Side-chain replacements in a minibinder against a bacterial VapC family toxin

A binder for this site must cover a patch of mixed chemistry, where nonpolar side chains on the target's helices lie among arginines, an aspartate and other polar groups. Burying the nonpolar surface is generally favorable, but any polar group buried with it gives up water and needs a new partner. The target is a bacterial VapC family toxin from a type II toxin-antitoxin system, and the binder is a helical protein of 94 residues. All structures here are computed, and every effect on binding is likewise a prediction, with no measurement behind it.

Target sequence: MIVDASAVLAVLFNEPDAGRFVAALADHPVRKMSVANYVEAGIRLVHGKASAIPRRQLDTFIRAAGIEIEAVSPDQGRLAIDAYRDFGKGSDSPAQLNLGDCFAYALAKDTGLPLLFKGNDFTHTDIEAA

Starting binder sequence: MEELKKKEILLFLQLFIALGRYKETGDKSVLYEIKDLIYEAFEVKEKINGDISKEYKEAKADLLEEMEDFIDNGVDAEDLQELVVEVIEVLLDN

The starting design meets the target with its first and fourth helices. On the first, Leu13 and Phe16 lie against a largely nonpolar surface that includes target Leu12, Val22, Leu25 and Phe61. The fourth runs along target Arg56, Thr60, Arg63 and Ala64. Each step alters the current lead, initially this design, and is compared with it.

Step 1 puts proline in place of Leu10 and leucine in place of Phe12, and the modelled interaction gets weaker. Both binder positions keep their partners, target Ala26 and Ala64 respectively. Nearby, binder Lys6 loses its contacts with target Ala26 and Asp27, salt bridge included, while the backbone of binder Gly20 gains a hydrogen bond to target Asn14. Proline lacks an amide hydrogen and may distort the first helix, and leucine offers less surface than phenylalanine. Either could be responsible, and the pair is dropped.

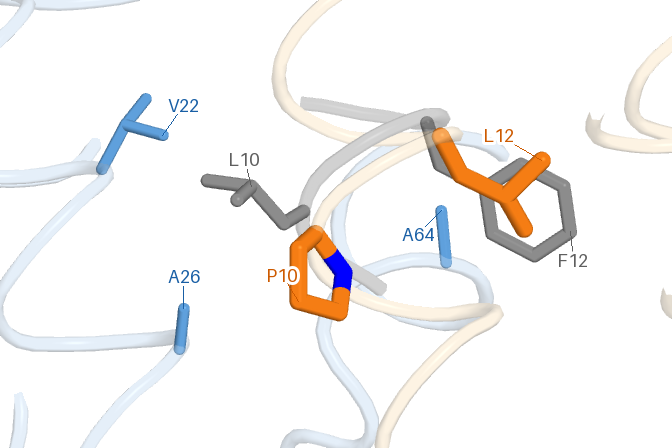
Proline in place of Leu10 and leucine in place of Phe12 near target Val22, Ala26 and Ala64, with old side chains gray, new ones orange and target residues blue. Dashes in these pictures mark polar contacts in a single prediction; some don't hold up in repeat predictions, and the text doesn't count them.

With lysine in place of Leu10 and alanine in place of Glu82, step 2 scores level with the current lead. Lys10 still rests on target Ala26, probably through the hydrocarbon part of its side chain. On the fourth helix, Ala82 gives up only a glancing contact with target Ile53. Binder Lys6 again loses its salt bridge to target Asp27, which suggests that this loss alone does not account for step 1. Neither replacement is kept.

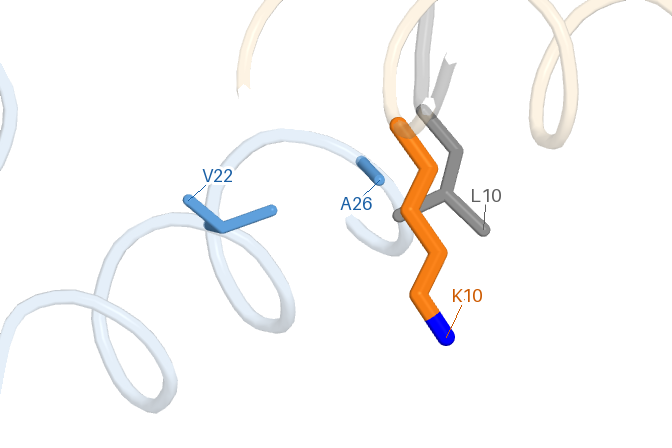
Lysine in place of Leu10, with target Val22 and Ala26.

Step 3, alanine in place of Asn49, leaves the modelled interaction essentially unchanged. The position is on the binder's second helix, and neither side chain makes lasting contact with the target, so there is little at the interface to gain or lose. Asparagine stays.

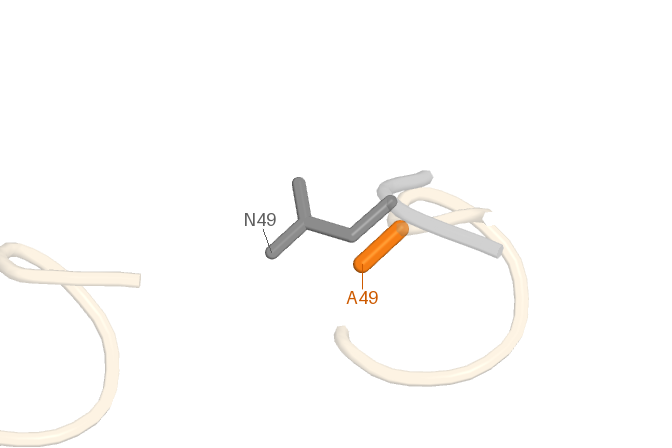
Alanine in place of Asn49, with no target residue near enough to draw.

Arginine in place of Glu86, in step 4, is predicted neither to stabilize nor to destabilize the complex. Both side chains only graze target Arg56 from the fourth helix, which may be why reversing the charge matters so little. Binder Glu89 also loses its hydrogen bond to target Thr60, at no evident cost. The lead is unchanged.

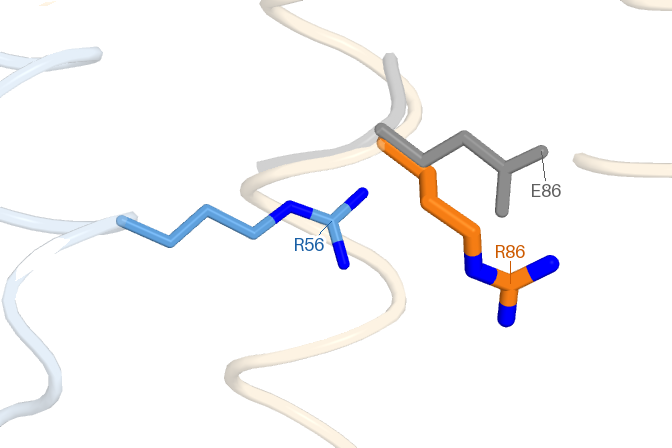
Arginine in place of Glu86, beside target Arg56.

Step 5 combines alanine in place of Glu2 with leucine in place of Glu24, and the design scores about the same as the lead. Binder position 2 has no persistent contact in either form. Glu24, farther along the first helix, forms a hydrogen bond with Asn14 in a target loop, whereas leucine merely brushes that residue. The bond appears dispensable, perhaps because water can serve an exposed polar group equally well. The pair is not adopted.

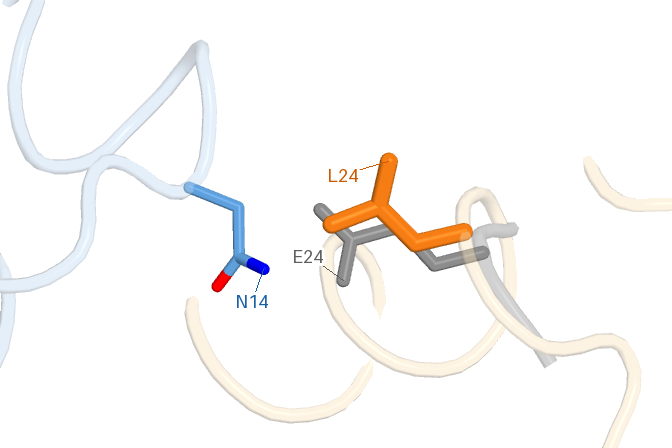
Leucine in place of Glu24, beside target Asn14.

In step 6, phenylalanine in place of Leu92 makes the modelled interaction much weaker. Near the end of the binder's fourth helix, the ring touches target Arg63 and Ala64 just as leucine does. The hydrogen bond from binder Glu89 to target Thr60 disappears, but it does so harmlessly in step 4, so the contacts do not explain the large penalty. A broad, rigid ring may fit poorly where a branched aliphatic group sits well. Leucine is retained.

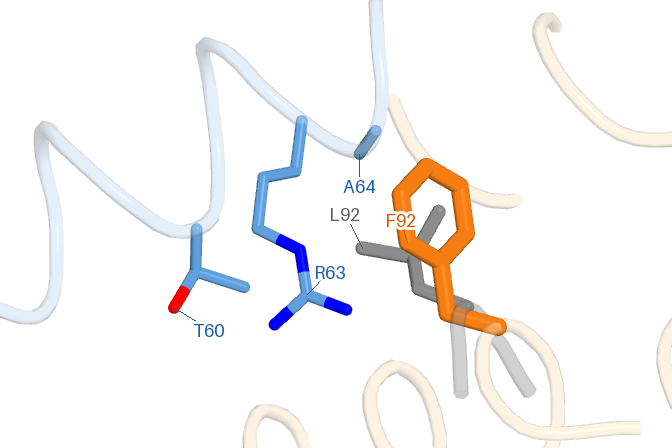
Phenylalanine in place of Leu92, with target Thr60, Arg63 and Ala64.

Step 7 places glutamine at binder position 86 in place of glutamate, and the predicted stability of the complex holds steady. The marginal contact with target Arg56 remains, and binder Glu89 once more loses its bond to target Thr60. Negative, positive and neutral side chains thus perform alike at this peripheral position, and Glu86 stays.

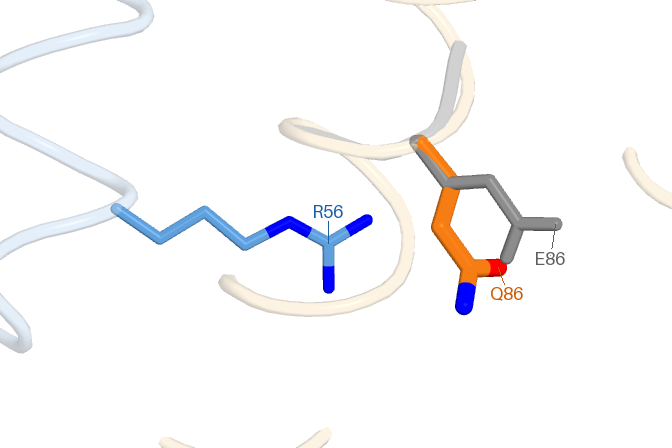
Glutamine in place of Glu86, beside target Arg56.

Methionine in place of Ile17 and tyrosine in place of Glu89 together make step 8, which scores on a par with the lead. On the first helix, Met17 keeps the contacts with target Ala18 and Val22 and also reaches Gly19. Tyr89 lies against target Thr60 and keeps a hydrogen bond to it, but cannot form the salt bridge with Arg56. Binder Glu82 now pairs with that arginine, and binder Glu24 settles against target Asn14. The gains and losses may cancel, and neither replacement goes forward.

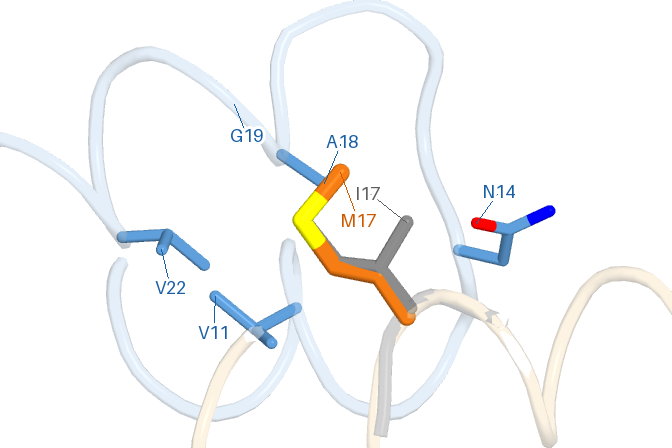
Methionine in place of Ile17, among target Val11, Asn14, Ala18, Gly19 and Val22.

Step 9 has tyrosine in place of Glu24 and glutamine in place of Val85, with no appreciable change in the modelled interaction. Tyr24 trades the hydrogen bond to target Asn14 for packing against it. On the fourth helix, Gln85 touches target Thr60 but loses the contact that valine makes with Arg56, and binder Lys6 lets go of target Ala26 and Asp27. These contacts seem either modest in value or offset by the new one. The lead stays as it is.

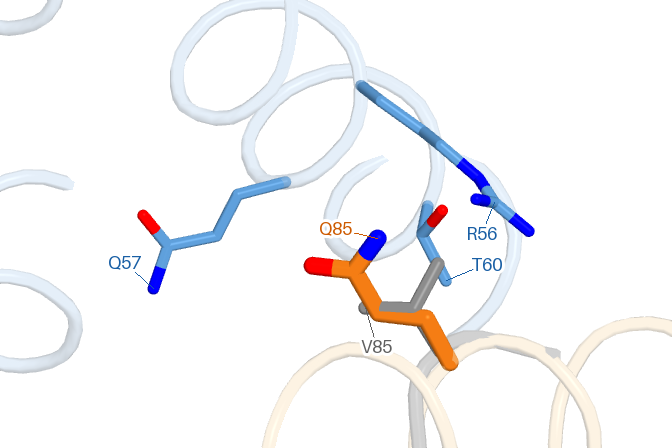
Glutamine in place of Val85, with target Arg56, Gln57 and Thr60.

With lysine in place of Glu82, step 10 scores neither above nor below the lead. The glutamate only skims target Ile53, and the lysine finds no stable partner. As with alanine in step 2, there is probably little interaction to forfeit. Glutamate is kept.

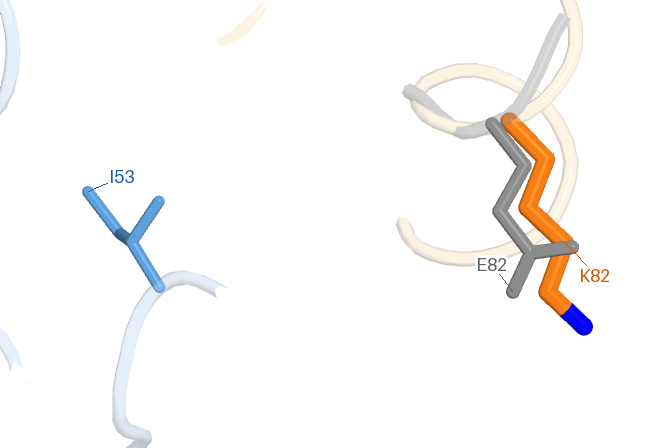
Lysine in place of Glu82, near target Ile53.

Step 11, tyrosine in place of Leu92, is predicted to destabilize the complex substantially. Tyrosine keeps the contact with target Arg63 but loses Ala64, and the bond between binder Glu89 and target Thr60 is absent. Since phenylalanine also fares badly without losing Ala64 or carrying a hydroxyl, the likelier common cause is the size and shape of the ring. Leu92 remains.

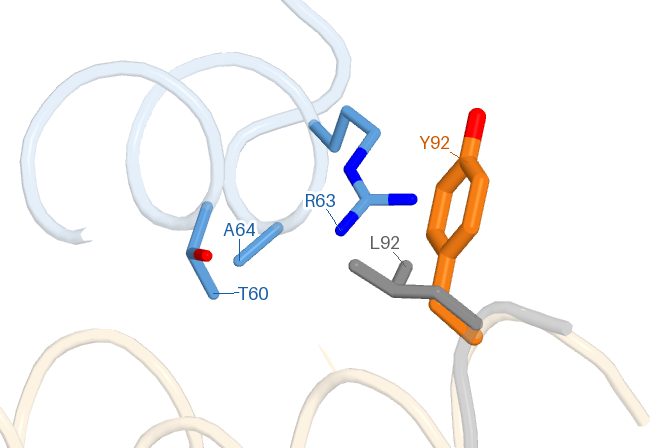
Tyrosine in place of Leu92, with target Thr60, Arg63 and Ala64.

Methionine in place of Phe16, in step 12, scores far below the current lead. The binder's phenylalanine spans target Leu12, Gln57, Thr60 and Phe61, whereas methionine reaches only Gln57 and Phe61. Binder Glu89 also loses its hydrogen bond. Both side chains are nonpolar, so the result points to shape: a thin, flexible chain probably cannot fill the space that the ring occupies. Phenylalanine is retained.

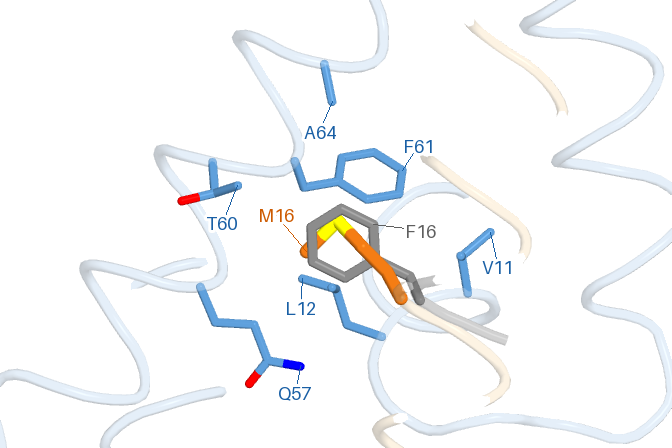
Methionine in place of Phe16, among target Val11, Leu12, Gln57, Thr60, Phe61 and Ala64.

Step 13 introduces alanine in place of Gly20, and the modelled interaction gets stronger. Glycine scarcely reaches target Asn14, while the added methyl group packs against it. One turn back along the first helix, binder Ile17 gains a contact with target Val11. The methyl plausibly fills a small gap, and alanine's greater helical preference may also steady this stretch. This design becomes the current lead.

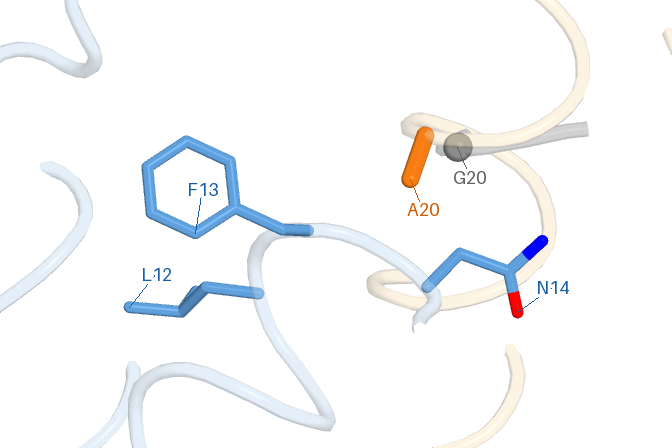
Alanine in place of Gly20, with target Leu12, Phe13 and Asn14.

Step 14 adds alanine in place of Glu24 and leucine in place of Val85, and the pair is predicted to stabilize the complex. In the current lead Glu24 makes only a faint contact with target Asn14, and alanine gives this up. Leu85 touches target Arg56, Gln57 and Thr60, as valine does in that design. Binder Gln81 moves from target Gln57 to Ile53, and binder Lys23 comes close to the like charge of target Lys49. Leucine may cover the hydrocarbon portions of its partners more fully, and both new residues favor helices, but the benefit cannot be assigned to either alone. Both enter the new lead.

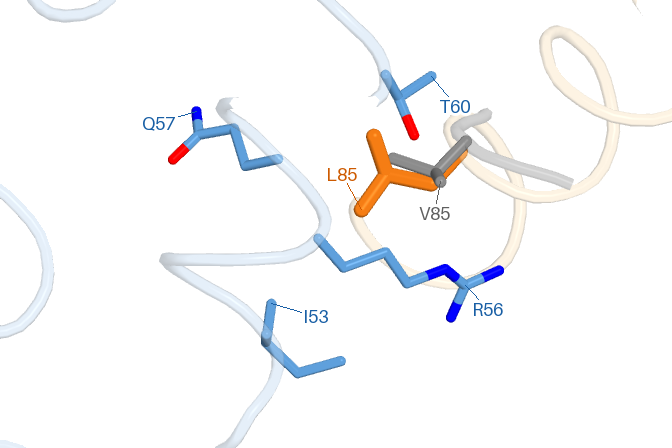
Leucine in place of Val85, with target Ile53, Arg56, Gln57 and Thr60.

In step 15, arginine in place of Lys6 and methionine in place of Glu86 leave the design scoring about even with the lead. Arg6 preserves the salt bridge to target Asp27 and the contact with Ala26, though it packs less against the aspartate. Met86 only brushes target Arg56, like every residue tried at that position. The interface changes little, and neither replacement is kept.

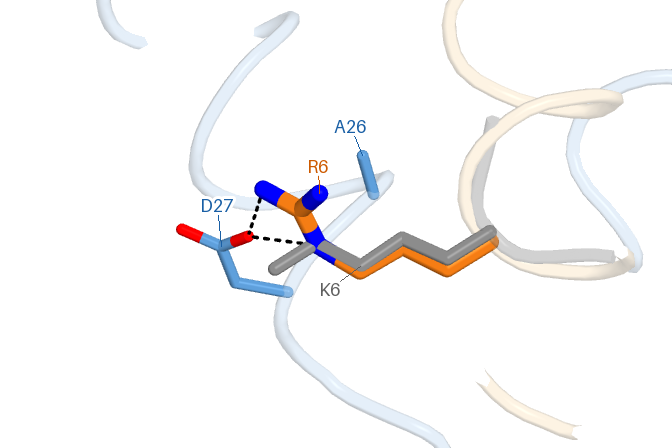
Arginine in place of Lys6, with target Ala26 and Asp27.

Aspartate in place of Leu13, in step 16, is predicted to destabilize the complex severely. The binder's leucine sits among target Val22, Leu25, Phe61 and Ala65. Aspartate loses all of these, instead touching target Ala26 and forming a salt bridge with Arg31 as the binder shifts position. Binder Ile9 and Leu10 leave target Ala26, binder Phe16 exchanges target Leu12 for Val22 and Ala64, and binder Lys23 meets target Asn14. A carboxylate is costly to bury in a nonpolar hollow, and the new salt bridge apparently cannot repay the lost packing. Leucine stays.

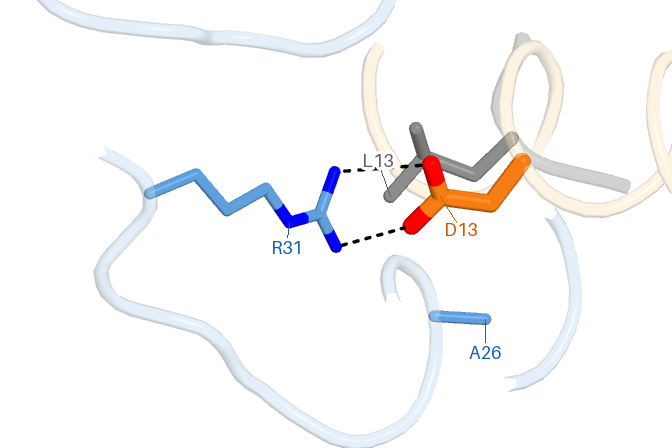
Aspartate in place of Leu13, with target Ala26 and Arg31 and the old binder superimposed on the new pose.

The best design overall is that of step 14, with alanine in place of Gly20, alanine in place of Glu24 and leucine in place of Val85. It scores above the starting design, and its interface is predicted with confidence.

Final binder sequence: MEELKKKEILLFLQLFIALARYKATGDKSVLYEIKDLIYEAFEVKEKINGDISKEYKEAKADLLEEMEDFIDNGVDAEDLQELVLEVIEVLLDN

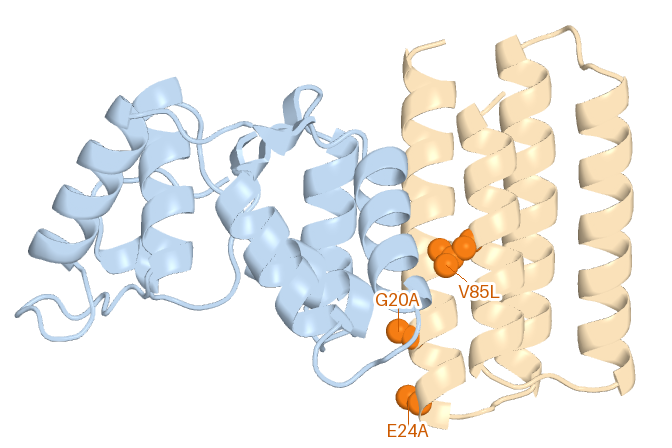
The whole final complex, with the target pale blue, the binder pale orange and side chains that differ from the start as orange spheres.

The predictions favor a binder whose interface rests on well-fitted nonpolar side chains. These are leucine at binder position 13 against target Val22, Leu25, Phe61 and Ala65, phenylalanine at 16 between target Leu12 and Phe61, and leucine at 92 against target Arg63 and Ala64. They also favor alanine at 20 beside target Asn14 and, as a pair, alanine at 24 with leucine at 85. Binder Lys6, Glu89 and Asp93 form salt bridges with target Asp27, Arg56 and Arg63, although the first two can be lost without a net penalty in some combinations and the third is untested. Positions 2, 49, 82 and 86 tolerate the alternatives tried. The changes to avoid are a negative charge at 13, a slender chain such as methionine at 16, an aromatic ring at 92, and proline at 10 combined with leucine at 12.